# Fitting a minibinder to a charged site on inorganic diphosphatase

A surface that mixes carboxylates, basic groups and aromatic rings poses a problem of compensation. Each charge that a binder covers loses some of its water and needs a new partner, while the nonpolar patches need side chains of matching shape. Inorganic diphosphatase, which hydrolyses pyrophosphate, presents such a surface to a 72-residue helical minibinder. All structures and binding outcomes here are computed, and none has been tested by experiment.

Target sequence: MQIKAIIEIPKGSDRRIHMSYDKNGFKDYGSIKEKIPVNDGVMPVCYGYIENAINKTEKDNVDVIIFSNKQYRTGDKIEVEVVGMLNREDGDHKIIAIDDSVAYANFSDVTAQERKLILDYFGHTHKIVVEEKEKAMEYLADCSS

Starting binder sequence: QPAPPLTPEERYLWNKAERDELTDAEEERYLAMMIRRLRMGGDPISEHRKIHRLRILYEEVRARRASGESSQ

Predicted complex (target, then binder):
């Protein structure tokens, strides 16, 4: 099943750009480096949220990271395939997804070097555990209605 | 710096939120708790987005309770 994601921070950006919940609303909240020094603050994957999925403890759309060879911009809506999730100890989980430009079946198909970068980047302040596609899909089903 | 571990009362509210079982009164307390905790140490990428969203929801539940439309 394809899901729709909205890009907030494209790969290669160093800005904290997020939906601001106003009309036409994305807002720049400052540099990532001020908060995360890993990779000099540069986002190593596309970052955004899943349309129509609510994280019940966060009370907000479920976050997603997207592996892709394409260049996206803030606000792009794209179809993605779920391949896992970052289970974060405080409940602020991130779905791991791909678009049609890459062929990963799960996070372990990513190179060891890139996997380490992702885990260091997104696990900088909170413990994370990688979960597989089936667990991620179960989580999303719980968040979708 | 991460927020401290949840107290038993905070854990009770968090567990009810996870099950989508908060009453309006509990939701007001939960949202206030979450705003407080994010200000202490939250998601370093999206904390401002999350605080902004939570404040909107907090004002909505307070308005609902003030009008008598709460689902006890």
């Amino acid at each position: 099943m394809q899901i729709k994601a909205i890009i907030e921070i494209p790969k290669g950006s160093d800005r904290r750009i997020h939906m601001s919940y106003d009309k036409n609303g994305f807002k720049d909240y400052g540099s990532i480096k001020e908060k995360i020094p890993v990779n000099d603050g540069v986002m190593p994957v596309c970052y955004g949220y899943i349309e129509n999925a609510i994280n019940k403890t966060e009370k907000d759309n479920v976050d997603v990271i997207i592996f892709s060879n394409k260049q996206y911009r803030t606000g792009d809506k794209i179809e993605v395939e779920v391949v896992g999730m970052l289970n974060r100890e405080d409940g602020d989980h991130k779905i791991i997804a791909i678009d049609d430009s890459v062929a990963y079946a799960n996070f372990s198909d990513v190179t060891a070097q890139e996997r380490k970068l992702i885990l260091d980047y997104f696990g900088h302040t909170h413990k994370i555990v990688v979960e597989e596609k089936e667990k991620a899909m179960e989580y999303l089903a719980d968040c979708s209605s | 710096q991460p927020a401290p571990p949840l107290t038993p009362e905070e854990r009770y509210l968090w567990n009810k939120a996870e099950r989508d079982e908060l009453t309006d009164a509990e939701e007001e307390r939960y949202l206030a708790m979450m705003i407080r905790r994010l200000r202490m140490g939250g998601d370093p990428i999206s904390e401002h987005r999350k605080i902004h969203r939570l404040r909107i929801l907090y004002e909505e539940v307070r308005a609902r309770r003030a009008s008598g439309e709460s689902s006890q």

Each round makes several substitutions in the running best, which is initially the starting binder. Substituted residues always belong to the binder, and target residues are identified as such.

## The connecting loop and the neighbouring helices

Round 1 puts tyrosine in place of Asp43, valine in place of Pro44, arginine in place of Glu47 and proline in place of Leu57. With these substitutions, predicted binding is greatly diminished, and no reliable bound arrangement emerges. In the starting binder, Asp43 forms salt bridges with target Arg88 and Lys94, Glu47 pairs with target Lys35, and Pro44 rests against target Lys35, Ile36 and Thr125. Removing both acids plausibly costs attraction, and proline may also distort the third helix.

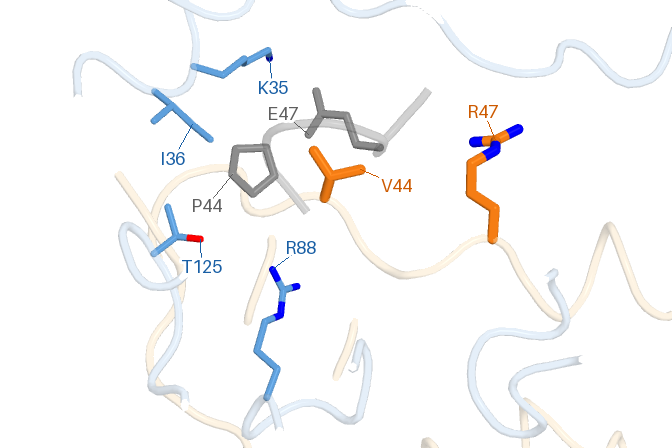
Arginine in place of Glu47 and valine in place of Pro44 are overlaid on the earlier pose near target Lys35, Ile36, Arg88 and Thr125, with old side chains gray, new ones orange and target residues blue. Each close-up shows one of several predicted models, with close polar atoms joined by dashes; the text follows the consensus of the predictions, so the two can differ.

Round 2 brings lysine in place of Met34, alanine in place of His52 and asparagine in place of Ser71. This variant is predicted to engage the target more strongly and becomes the running best. Met34, in the second helix, only grazes target Thr57 and Glu58, whereas lysine lies against Glu58 and forms a salt bridge with it. That pairing is a likely contributor, since Ala52 gives up a hydrogen bond to the backbone of target Ser20 and position 71 makes no lasting contact. Elsewhere, binder Lys50 loses its own bridge to target Glu58, and binder His48 its hydrogen bond to target Arg16.

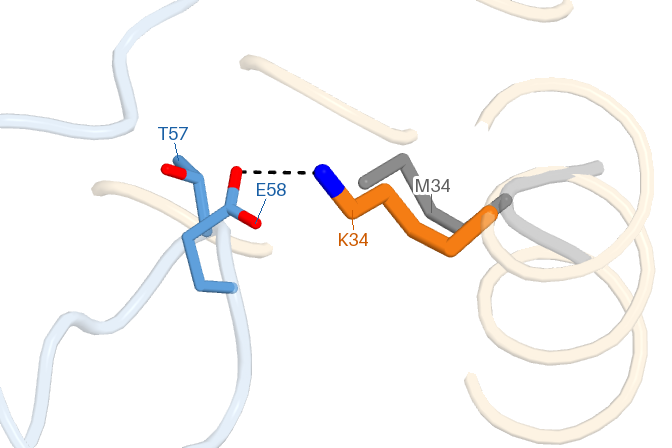
Lysine in place of Met34 is shown with target Thr57 and Glu58.

## The target loop from Lys56 to Lys59

Round 3 places glutamate at Asp20, leucine at Tyr30, phenylalanine at Leu31 and valine at Ala52. The set is expected to weaken the complex severely, leaving no dependable model of it. Tyr30 normally hydrogen-bonds to the backbone of target Thr57 and lies against Thr57 and Lys59, with binder Leu31 also touching Lys59. Leucine supplies neither the hydroxyl nor the flat ring, which may explain part of the loss.

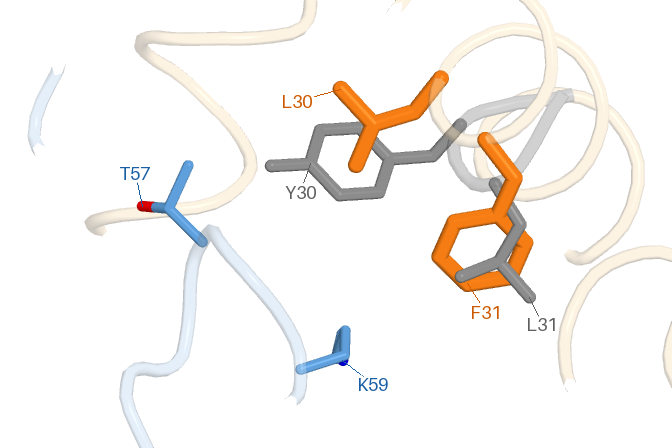
Leucine in place of Tyr30 and phenylalanine in place of Leu31 are shown with target Thr57 and Lys59.

In round 4, asparagine in place of Glu18, methionine in place of Leu31 and leucine in place of Glu47 appear neutral for predicted binding. Asn18, in the first helix, still touches target Thr57, suggesting that this contact needs no charge. Met31 loses touch with target Lys59, and position 47 has no steady partner before or after. Binder Arg53 gains a salt bridge to target Asp60 and a hydrogen bond to Asn61, but the running best is unchanged.

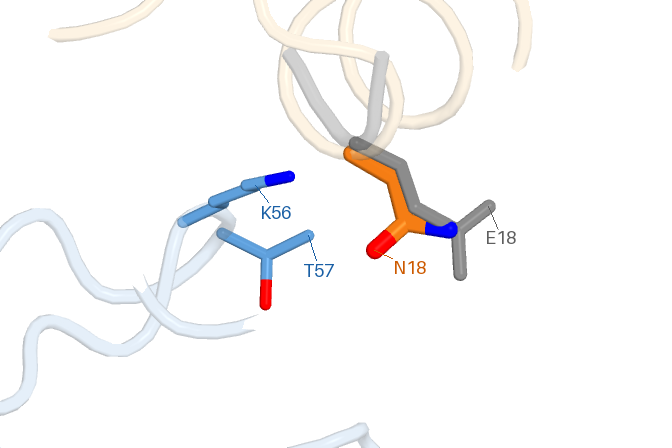
Asparagine in place of Glu18 is shown with target Lys56 and Thr57.

## The third helix and the acidic cluster

Round 5 introduces glutamine in place of Met40 and histidine in place of Lys50. In their presence, predicted binding is enhanced, and both are carried forward. Lys50 forms salt bridges with target Asp63 and Asp92 but sits close to the like charge of target Lys94. Histidine, shorter and usually neutral, hydrogen-bonds to target Asp60 and Asp92, so it may satisfy the acids without that repulsion. Binder Ser46 also gains hydrogen bonds to target Tyr47 and Asp63. Position 40 makes no steady contact, although an indirect effect cannot be excluded.

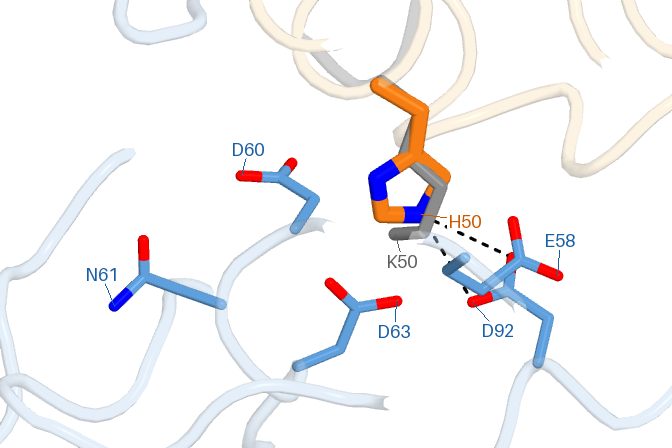
Histidine in place of Lys50 is shown with target Glu58, Asp60, Asn61, Asp63 and Asp92.

The round 6 variant, with leucine in place of Lys34 and tyrosine in place of His48, is predicted to engage the target far less strongly and has no credible docked position. Leucine cannot keep the salt bridge to target Glu58, and tyrosine may be too large for the space beside target His18 and Tyr29. The earlier Met34 allowed a complex without that bridge, so its loss is probably an incomplete explanation.

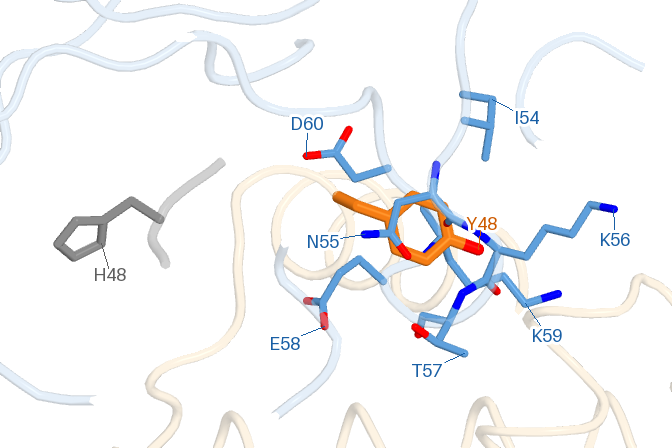
Tyrosine in place of His48 is overlaid on the earlier pose, with target residues Ile54 to Asp60 drawn.

Round 7 combines aspartate in place of Ser46, histidine in place of Arg49, and isoleucine in place of both Arg53 and Leu57. These are expected to weaken the complex sharply, and its geometry becomes uncertain. Arg49 forms salt bridges with target Glu8, Asp60 and Asp63, hydrogen-bonds to the backbone of Asn61 and lies against Met19, Tyr21 and Tyr49. Arg53 also pairs with target Asp60. Removing both arginines while adding a carboxylate near target Asp63 probably leaves the acidic cluster poorly compensated.

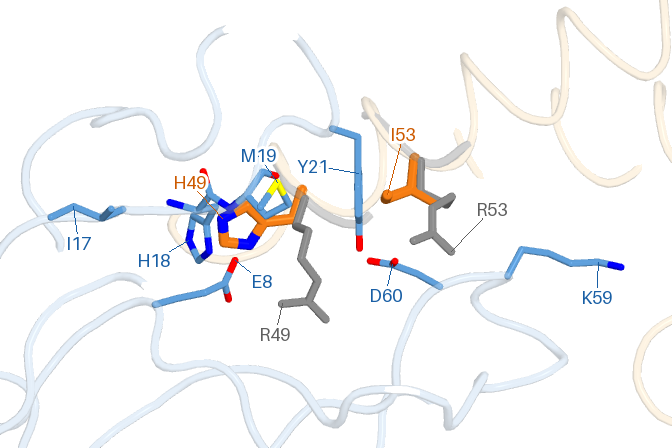
Histidine in place of Arg49 and isoleucine in place of Arg53 are overlaid on the earlier pose near target Glu8, His18, Met19, Tyr21 and Asp60.

## The aromatic rim and the side chains beside it

In round 8, glutamate in place of Arg36, proline in place of His48 and glutamine in place of Ile56 leave computed binding about where it was, and none is retained. Position 36 has no steady partner. Pro48 keeps the contact with target Tyr29 but not His18, and Gln56 only brushes target Tyr21. Binder Asp43 loses its bridge to target Arg88, while new hydrogen bonds join the binder's Gly41 backbone to target His126, and its Ser46 to target Asp92 and Lys94. Gains and losses may simply balance.

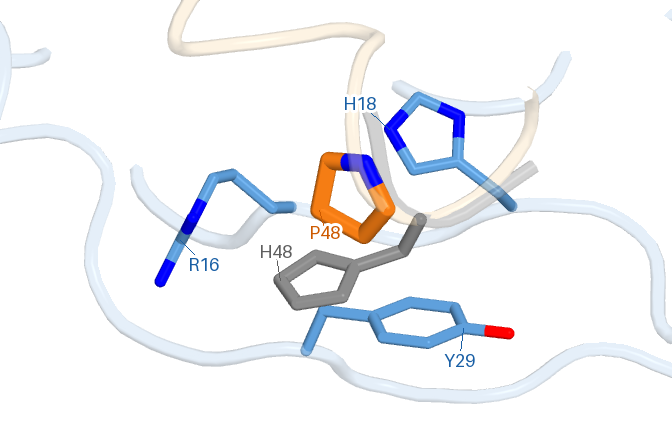
Proline in place of His48 is shown with target Arg16, His18 and Tyr29.

Round 9 sets arginine in place of Lys34, glutamate in place of Arg49 and serine in place of Ala52. With these present, predicted binding falls steeply and no trustworthy complex is found. Arg34 keeps a positive charge and Ser52 remains small, so suspicion falls mainly on Glu49, which would bring a negative charge among target Glu8, Asp60 and Asp63.

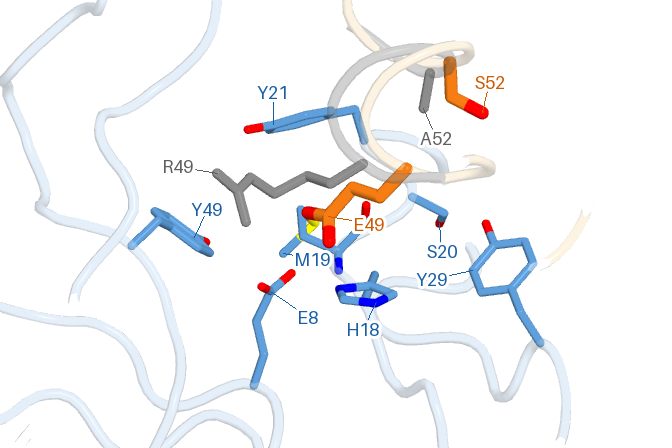
Glutamate in place of Arg49 and serine in place of Ala52 are overlaid on the earlier pose near target Glu8, His18, Ser20 and Tyr21.

## The helices along target Thr57 and Lys59

The round 10 variant carries leucine in place of Ala17, glycine in place of Tyr30 and isoleucine in place of Leu54. It is predicted to bind much less strongly than the running best. Leu17 makes new contacts with target Thr57 and Lys59, including a backbone hydrogen bond. However, Gly30 loses all the tyrosine's contacts, Ile54 scarcely reaches target Lys59, and binder Leu31 loses that partner too. The added leucine apparently cannot make up for this thinner support, and glycine may also loosen the second helix.

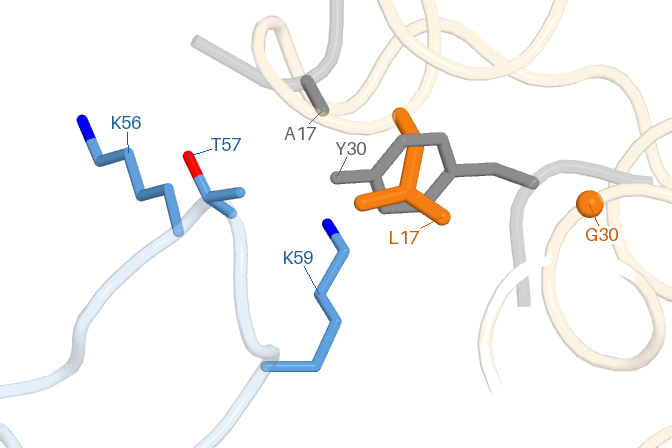
Glycine in place of Tyr30 and leucine in place of Ala17 are shown with target Lys56, Thr57 and Lys59.

Round 11 puts asparagine in place of Ser46, isoleucine in place of His48, histidine in place of Arg53 and glutamine in place of Leu54. The complex is expected to be greatly weakened, with no settled binding mode. Histidine probably cannot reproduce the reach of Arg53 to target Tyr21, Asp60 and Asn61. Asparagine may crowd the serine's place by target Tyr47, and glutamine makes the contact with target Lys59 more polar. These effects cannot be separated.

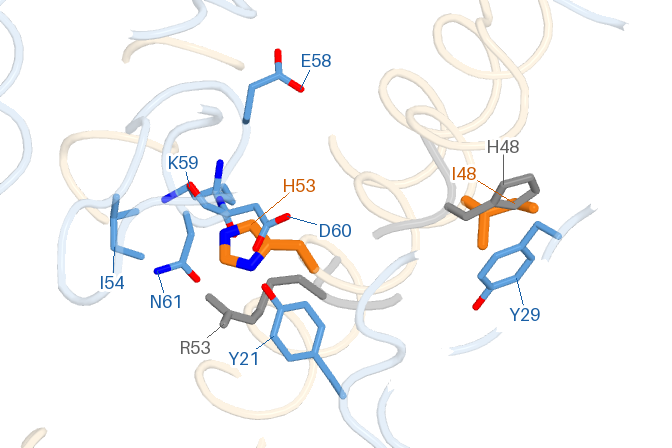
Histidine in place of Arg53 and isoleucine in place of His48 are overlaid on the earlier pose near target Tyr21, Tyr29, Asp60 and Asn61.

In round 12, methionine in place of Glu18 and asparagine in place of Leu57 appear neutral in the prediction and are not kept. Met18 touches target Thr57, as glutamate and asparagine do. Asn57 trades the leucine's packing against target Lys59 for a hydrogen bond to its backbone. Both positions seem able to accommodate polar or nonpolar side chains.

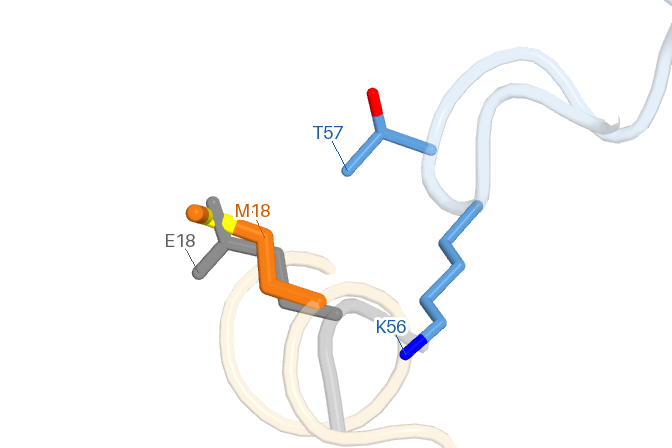
Methionine in place of Glu18 is shown with target Lys56 and Thr57.

## The start of the third helix and its surroundings

Round 13 introduces glutamate in place of Lys34, lysine in place of Glu47 and glutamine in place of Arg49. In their presence, predicted binding is heavily diminished, and the binder cannot be placed with confidence. Glu34 would face target Glu58, and Lys47 would face target Lys35, with which Glu47 pairs in the running best. Attraction thus plausibly turns to repulsion, while glutamine offers the acidic cluster no countercharge.

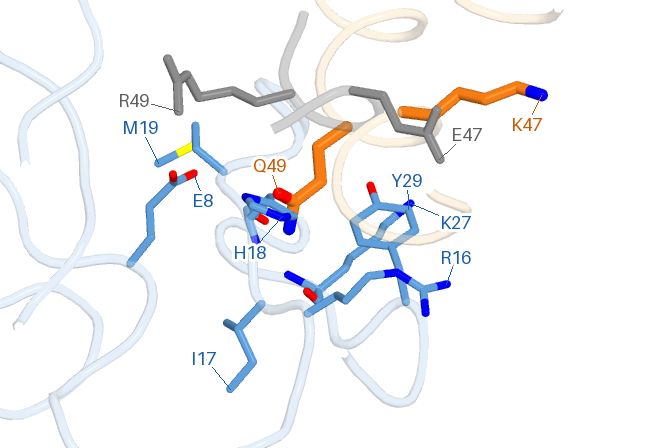
Glutamine in place of Arg49 and lysine in place of Glu47 are overlaid on the earlier pose near target Glu8, Arg16, His18 and Tyr29.

The round 14 variant has tyrosine in place of both Ala17 and Ser46, lysine in place of Tyr30 and tryptophan in place of Arg49. It is predicted to engage the target far more weakly, without a reliable orientation. Large rings at 46 and 49 probably crowd the region around target Asp63 without balancing its charge. Lys30 would also bring a like charge toward target Lys59.

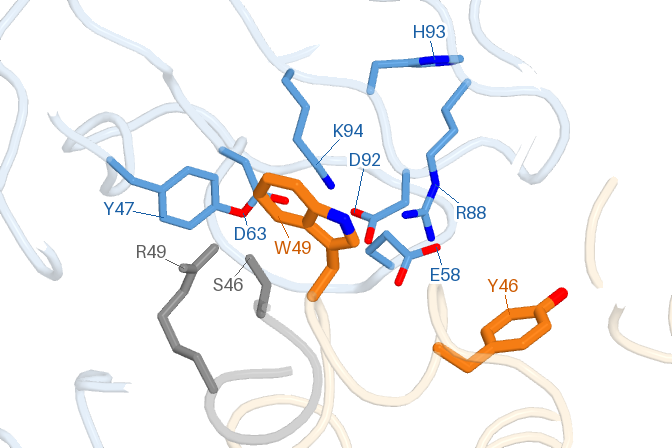
Tryptophan in place of Arg49 and tyrosine in place of Ser46 are overlaid on the earlier pose near target Tyr47, Asp63, Asp92 and Lys94.

Round 15 brings aspartate in place of Tyr30, asparagine in place of His48 and methionine in place of Arg49. These are expected to weaken the complex drastically, and again no convincing structure results. Methionine mimics the flexible stem of arginine but cannot form its salt bridges. Aspartate might attract target Lys59, yet it lacks the ring that covers this lysine and target Thr57.

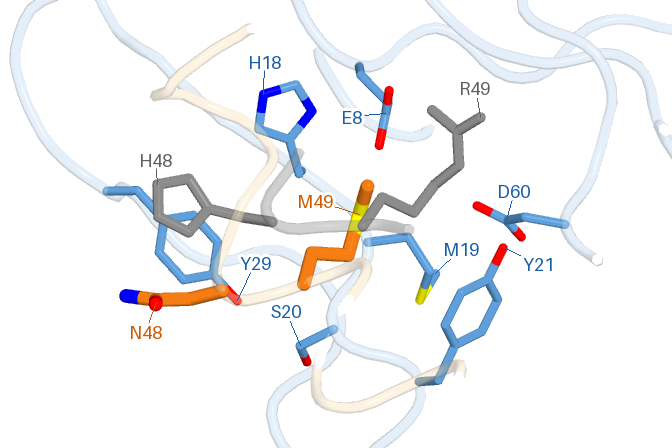
Methionine in place of Arg49 and asparagine in place of His48 are overlaid on the earlier pose near target Glu8, His18, Tyr21, Tyr29 and Asp60.

In round 16, aspartate in place of Asn15, alanine in place of Glu18, and proline in place of both Ala32 and His48 appear to boost predicted binding, and all are kept. Positions 15 and 32 have no steady target contact, Ala18 only skims target Lys56 and Thr57, and Pro48 retains target Tyr29. Elsewhere, binder Pro2 and Gly41 reach target His126 and binder Asp20 regains contact with target Lys56, while binder Asp43 loses its bridge to target Arg88. The substituted residues' own contacts do not explain the gain, and Pro48 also occurs in the neutral round 8. A shift in how the binder sits is one possibility.

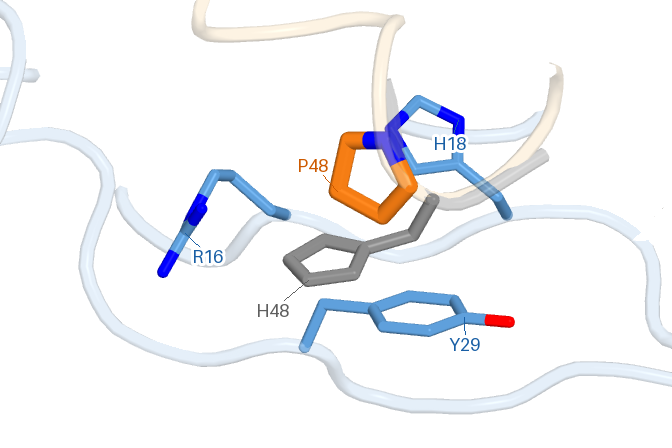
Proline in place of His48 is shown with target Arg16, His18 and Tyr29.

## What the target asks of a binder

The best design overall combines the substitutions of rounds 2, 5 and 16. It has a confidently modelled interface and is predicted to bind far better than the starting binder.

Final binder sequence: QPAPPLTPEERYLWDKAARDELTDAEEERYLPMKIRRLRQGGDPISEPRHIARLRILYEEVRARRASGESNQ

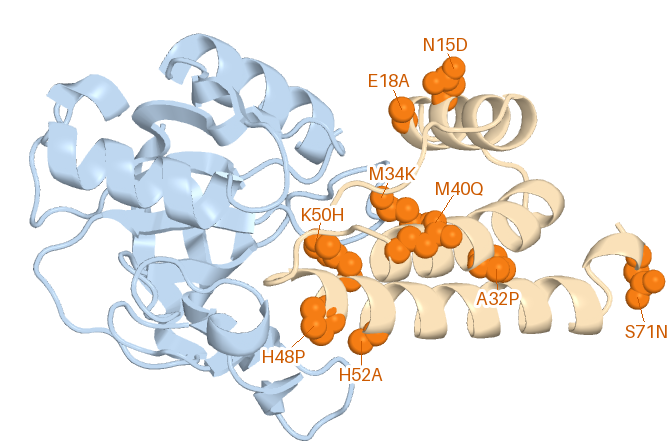
The final complex shows the target in pale blue, the binder in pale orange and the side chains that differ from the start as orange spheres.

The predictions favor a long, positively charged side chain at binder position 49, where arginine meets target Glu8, Asp60 and Asp63. Every variant lacking it fares far worse, although each carries other substitutions too. Around it they favor a small hydrogen-bonding serine at 46, histidine at 50 between target Asp60 and Asp92, and arginine at 53 against target Tyr21 and Asp60.

Along the target's Thr57 to Lys59 loop, the favored binder residues are tyrosine at 30, with its ring and hydroxyl, lysine at 34 opposite Glu58, and leucine at 54. Binder Ile45 fills a hydrophobic patch formed by target Ile36, Met43, Tyr47, Tyr121 and Phe122, although it is never varied and its importance rests on the model alone. Binder positions 18 and 57 allow some latitude, and 48 accepts histidine or proline.

The same predictions argue against acids facing the target's carboxylates, bases facing its Lys35 or Lys59, bulky rings at binder positions 46, 48 and 49, and any trade that sacrifices the binder's Arg49 or Tyr30 for a new contact elsewhere.